Biochemist: The target is the ribonuclease VapC from Microbacteriaceae, and the binder is a nanobody.

Target sequence: MIIVDTNVWSESLRPQPDQAVLAWLREQHREAHLAVTTVHELQFGVLNMPEGARKESLERAVSRMLVQLAPRVISYDYAAAIAHAELRHHARETGRAISSEDGQILAIAALNGASIATRNVRDFDGFGVPIVNPWEAS

Starting nanobody: DVQLQESGGGLVQAGGSLRLSCAASGSIDSIIAMGWWRQAPGKEREFVARILARRWTTLADSVKGRFTISIDSAENTLALQMNRLKPEDTAVYYCFAGSRRNYWGQGTQVTVSS

Folding the sequences together gives this model.
Amino acid sequence: MIIVDTNVWSESLRPQPDQAVLAWLREQHREAHLAVTTVHELQFGVLNMPEGARKESLERAVSRMLVQLAPRVISYDYAAAIAHAELRHHARETGRAISSEDGQILAIAALNGASIATRNVRDFDGFGVPIVNPWEAS
Amino acid sequence: DVQLQESGGGLVQAGGSLRLSCAASGSIDSIIAMGWWRQAPGKEREFVARILARRWTTLADSVKGRFTISIDSAENTLALQMNRLKPEDTAVYYCFAGSRRNYWGQGTQVTVSS
Repeated sequence: MIIVDTNVWSESLRPQPDQAVLAWLREQHREAHLAVTTVHELQFGVLNMPEGARKESLERAVSRMLVQLAPRVISYDYAAAIAHAELRHHARETGRAISSEDGQILAIAALNGASIATRNVRDFDGFGVPIVNPWEAS
Repeated sequence: DVQLQESGGGLVQAGGSLRLSCAASGSIDSIIAMGWWRQAPGKEREFVARILARRWTTLADSVKGRFTISIDSAENTLALQMNRLKPEDTAVYYCFAGSRRNYWGQGTQVTVSS
């Protein structure tokens, strides 16, 4: 199981996406999952766009993506909240900042025995969850 | 920095048991998680078991009820007790730890003959 971070999914929605990232997503299609946090971030990102044809096009693309990915969404539940508190406490004890969103993704990955695919390797390193960067995976 | 040394791998008949150990040394005071991943020939590395904050355990579905993960009271050694081993458990087993960075051990071979 691989929890794919928002920046990786967002790359597939760009007008000219990185072809290595698209190839990586295609190769990992059986293992690729997303935290419910990424659903929130994708939807909010579209809502924040200026009104116009680009926003409407992206709304349709994100809607189709989320329908197709719905079976692969992993919830932030009670157990995830406990794990998240442990991870956040560790970050504080080691002088690190972690966003609420990254902490949620990290907790979900930790509980499910997953790796994380992300561009932001440094944000997730050191919490006992393996990290892969699809931009550098070849 | 953290160094991880695995031991306890070997050859065992199906239905047998092995106990893997992982000794952590170096800057061990800030370890948040320790666990085991495995890689069979021609397959992707897969999760086996993890302890978070010396308390919260997670086991892969394929090993639940057969494997047990624990940390020694000496605080430096992770253990994986593997019971009722199957040929599909044959893999290189890697110790993994999270601290200020993620660290991998060198791996130990487990071979389960039918």

Where is the site?

Structural biologist: It spans a helical face around target residues I82 to H90, the stretch from A110 to S115, and a loop from D125 to I131. Numbering is sequential along each chain, with no antibody scheme. All structures and outcomes here are computed rather than measured.

Biochemist: The first step is N102H, in the nanobody's CDR3. Is it an upgrade?

Structural biologist: No, a large predicted downgrade. N102 hydrogen-bonds to the backbone of target G126, F127, G128 and V129, and its own backbone bonds to D125. With histidine, no reliable complex emerges. The ring probably cannot reproduce the amide's bonding geometry.

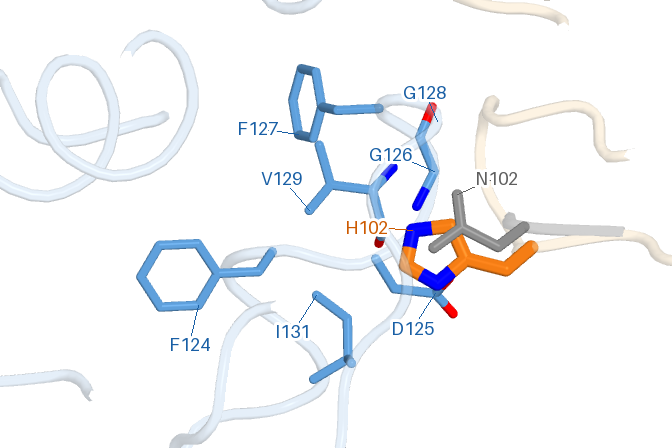
N102H overlaid on the earlier pose near target D125 to V129, with the old side chain gray, the new one orange and target residues blue. Throughout, dashed lines are the polar contacts of just the one model drawn; the discussion ignores those that don't recur across predictions.

Biochemist: What's the binding outcome of F96Y, also in CDR3?

Structural biologist: A steep predicted reduction. F96 rests against target G128, V129 and P130, and tyrosine leaves the nanobody's placement uncertain. The added hydroxyl may lack room or a polar partner.

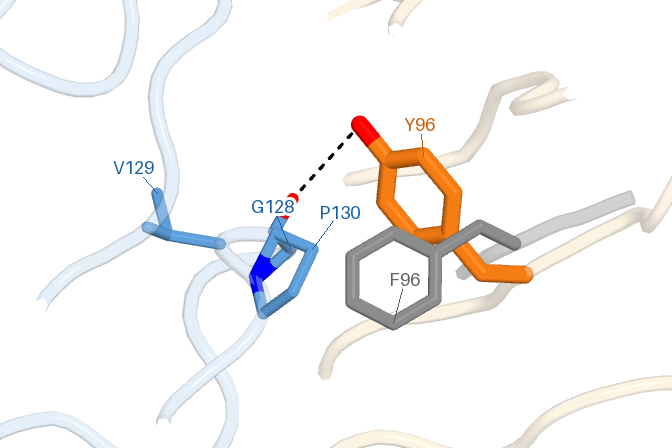
F96Y beside target G128, V129 and P130.

Biochemist: Is it true that R100N with N102R would leave binding unaffected?

Structural biologist: No, predicted binding would drop sharply. In CDR3, R100 only grazes target R96, D125 and G126, while N102 holds the loop. The variant has no dependable pose. I suspect the loss of N102, though this step cannot separate the replacements.

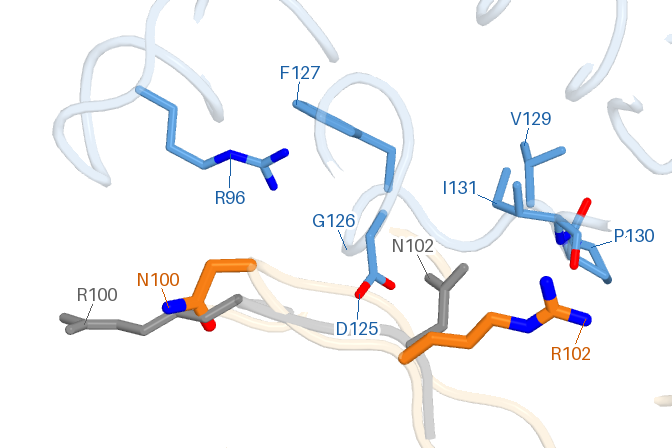
R100N and N102R overlaid on the earlier pose near target R96, D125 and G126.

Biochemist: Does binding survive N102S intact?

Structural biologist: No, it weakens greatly in the prediction, with no clear docking. Serine is polar, but probably too short to span the backbone groups that asparagine reaches.

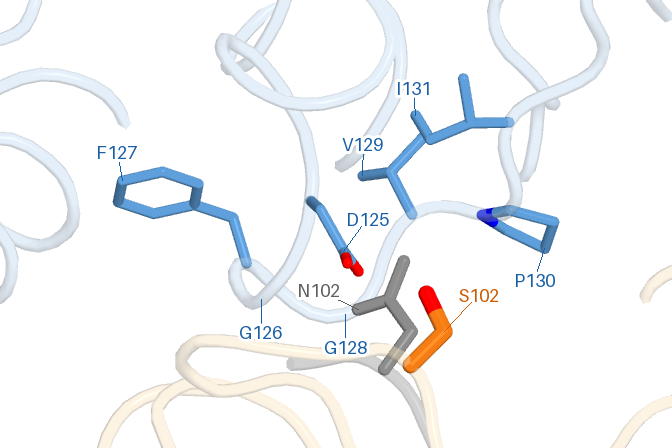
N102S overlaid on the earlier pose along target D125 to I131.

Biochemist: Is I32V, in CDR1, an upgrade?

Structural biologist: No, a major computed downgrade. I32 nestles against target H90 and F127. Valine is just one carbon smaller, yet the complex becomes uncertain, suggesting that isoleucine's full reach matters.

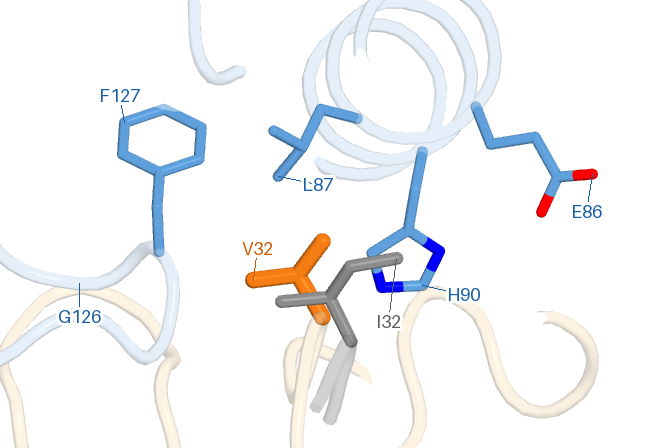
I32V beside target E86, H90 and F127.

Biochemist: What's the outcome of L52Y, in CDR2?

Structural biologist: A large reduction in modelled binding. Leucine touches target A83 and L87. Tyrosine keeps only L87, and neighbouring binder A53 loses its contact with target E86. The ring may be too bulky to sit against this helix.

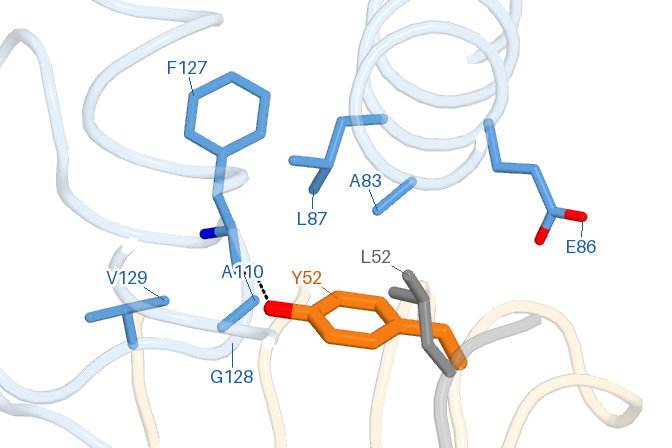
L52Y beside target A83, E86 and L87.

Biochemist: Would S99Y, in CDR3, leave binding unaffected?

Structural biologist: Yes, essentially unaffected in the prediction. Tyrosine keeps serine's main-chain hydrogen bonds to target H90 and G126 and adds packing on T94. Binder R100 also reaches that threonine, and binder W56 and T58 engage target L111, while binder L52 loses target A83. The extra contacts bring no clear benefit, so the starting design remains the running best.

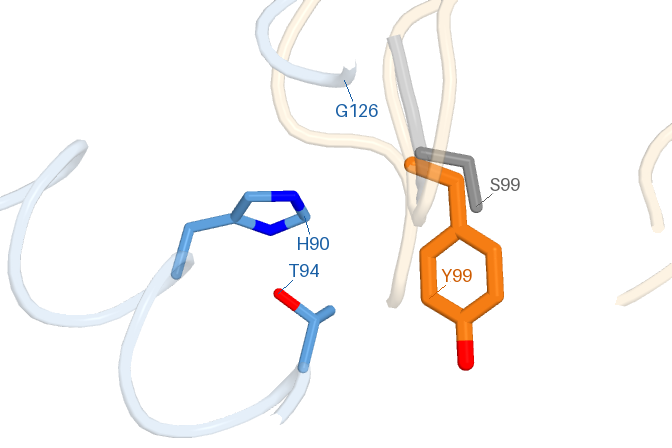
S99Y beside target H90, T94 and G126.

Biochemist: Does binding survive G98Y intact?

Structural biologist: No, it is expected to weaken severely. This CDR3 glycine skims target G126, F127 and G128, and the tyrosine variant finds no convincing placement. There may be little space between the two loops.

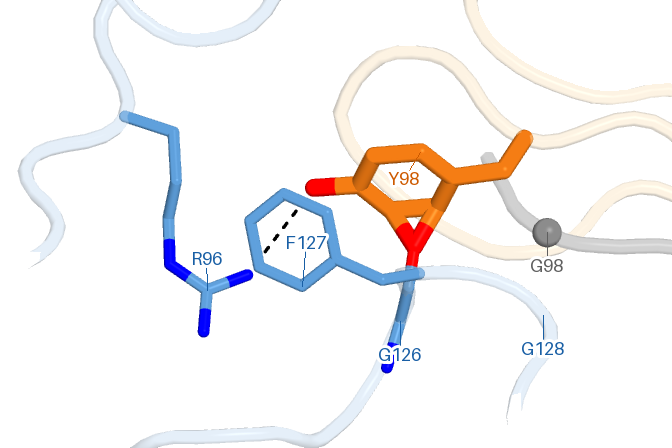
G98Y beside target G126, F127 and G128.

Biochemist: Is F96W an upgrade?

Structural biologist: No, a large predicted downgrade. Phenylalanine's fit against target G128 to P130 gives way to an unresolved complex. Together with tyrosine, this suggests the position resists enlargement.

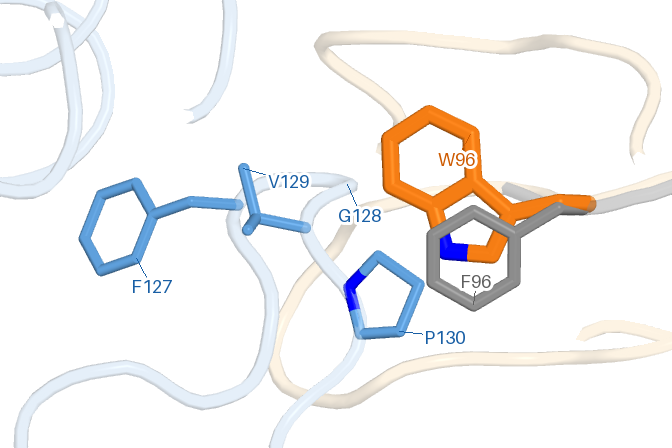
F96W overlaid on the earlier pose near target G128, V129 and P130.

Biochemist: What's the binding outcome of R101G, in CDR3?

Structural biologist: A predicted reduction. Arginine and glycine both merely brush target D125 and G126, so the contacts don't explain it. Glycine might make the loop too flexible.

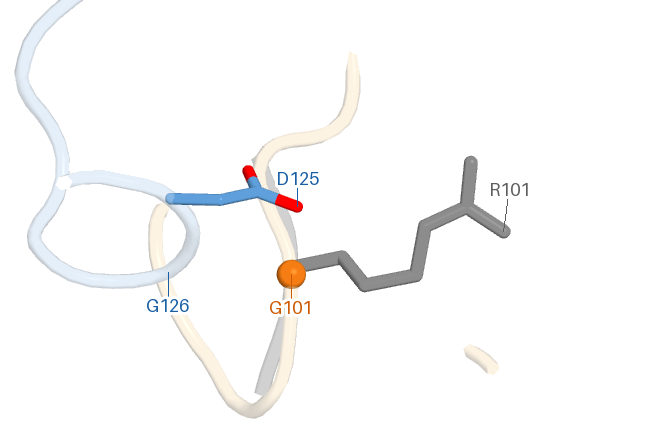
R101G beside target D125 and G126.

Biochemist: Is it true that G98S would leave binding unaffected?

Structural biologist: No, computed binding would fall steeply. Glycine's light touch on the target loop is replaced by no trustworthy pose, as with tyrosine. Perhaps even a small side chain crowds the interface, or CDR3 needs a backbone shape that glycine permits.

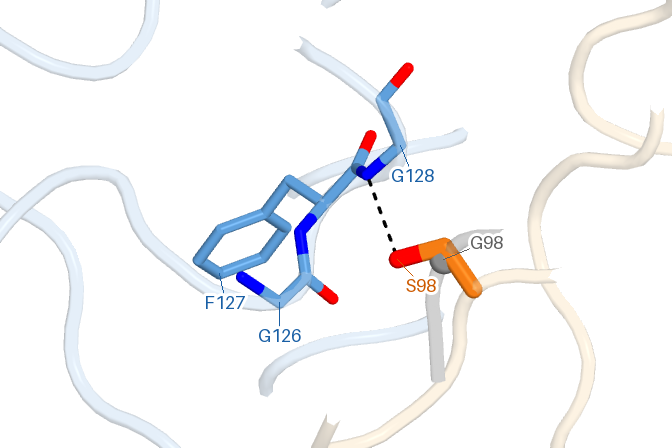
G98S beside target G126, F127 and G128.

Biochemist: Does binding survive R55A in CDR2 together with S99T?

Structural biologist: No, it weakens greatly in the model. Beforehand, R55 lies at the edge of target E86, and S99 bonds to target H90 and G126. Afterwards, the docking is uncertain. Losing a positive charge near the glutamate could matter, as could branching beside a bonded backbone, but neither is isolated.

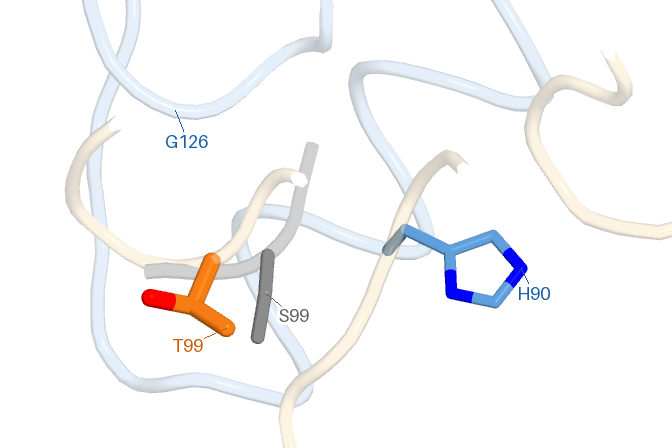
S99T beside target H90 and G126.

Biochemist: Is F96I with A97F, both in CDR3, an upgrade?

Structural biologist: Yes, a predicted upgrade, and both enter the running best. I96 keeps target G128 and P130 but gives up V129, while binder framework residue W37 gains target S115. Neither alanine nor phenylalanine at 97 steadily contacts the target. Isoleucine might fit more snugly, or F97 might support CDR3 internally, so neither gets the credit alone.

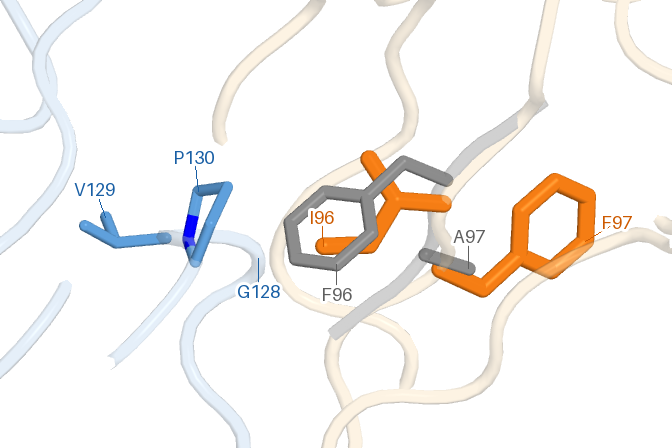
F96I and A97F near target G128, V129 and P130.

Biochemist: On that background, what's the outcome of A33V, in CDR1?

Structural biologist: A reduction in predicted binding, so alanine stays. Valine presses against target F127 and G128, which alanine scarcely reaches, and binder R50 gains target L111. Those gains don't explain the decline, though crowding is possible.

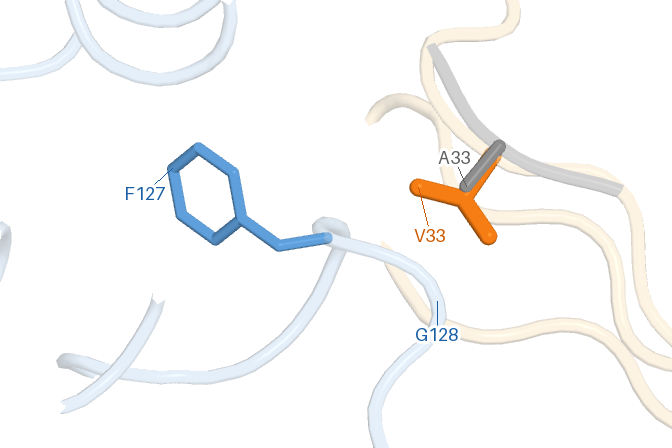
A33V beside target F127 and G128.

Biochemist: Would L52Q leave binding unaffected?

Structural biologist: No, predicted binding would rise, and Q52 joins the running best. Glutamine retains leucine's packing on target L87, trades packing on A83 for a hydrogen bond to its backbone, and also bonds to E86. Binder R50 moves its hydrogen bonding from the backbone of target A110 to those of F127 and G128, while binder A53 loses target E86. A slender chain with a polar tip seems to suit this partly polar surface better than leucine or tyrosine.

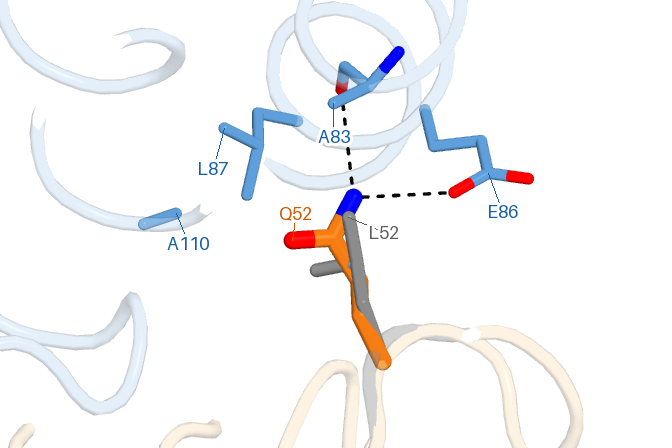
L52Q beside target A83, E86, L87 and A110.

Biochemist: Does binding survive R100V with N102Y intact?

Structural biologist: No, it is predicted to weaken drastically. R100 has only glancing contact with target T94, R96 and G126, whereas N102 still bonds along the target loop. The variant cannot be placed reliably. That fits the other replacements of N102, although R100V may contribute.

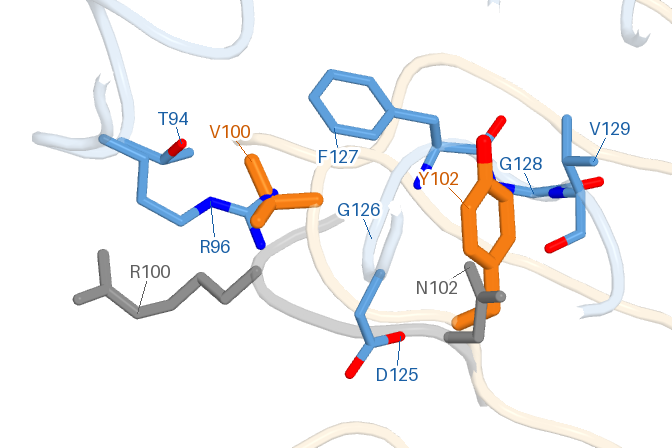
R100V and N102Y overlaid on the earlier pose near target T94, R96 and D125 to V129.

Biochemist: Is S99N an upgrade?

Structural biologist: No, a large computed downgrade. The main-chain bond to target G126 persists, but the one to H90 disappears, and binder I32 loses a contact with target E86. Since tyrosine is tolerated on the starting background, size alone is an unlikely cause. Asparagine may shift the local backbone.

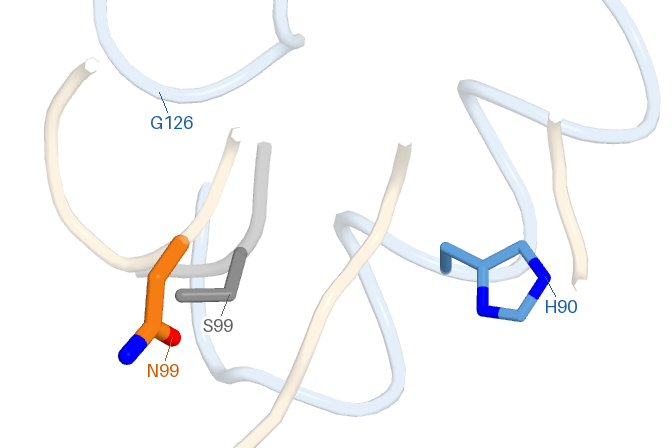
S99N beside target H90 and G126.

Biochemist: Which design is best overall?

Structural biologist: The one carrying L52Q, F96I and A97F. It is predicted to be far better than the start, with a confidently modelled interface.

Final nanobody: DVQLQESGGGLVQAGGSLRLSCAASGSIDSIIAMGWWRQAPGKEREFVARIQARRWTTLADSVKGRFTISIDSAENTLALQMNRLKPEDTAVYYCIFGSRRNYWGQGTQVTVSS

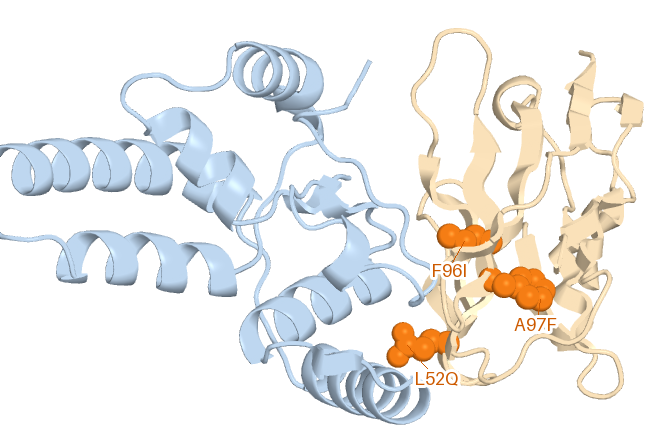
The whole final complex, with the target pale blue, the binder pale orange and the side chains from L52Q, F96I and A97F as orange spheres.

Biochemist: So what does this target want from a binder?

Structural biologist: Along the target loop, the predictions favor backbone hydrogen bonding by binder N102, R50 and S99, with glycine at 98. They also favor nonpolar cover: binder I96, accompanied by F97, and W104 against target P130, and binder W37 and F47 around target G113.

On the helical face, they favor binder I32 against target H90, reaching across to F127. Target E86 takes hydrogen bonds from binder Q52 and W56 and a salt bridge from binder R55.

In the binder, they argue against replacing N102, shortening I32, enlarging A33 or G98, or using rings larger than phenylalanine at 96. Tyrosine at 52, asparagine at 99 and glycine at 101 also fare poorly. Overall, they favor close fit and well-placed hydrogen bonds over simply adding contacts.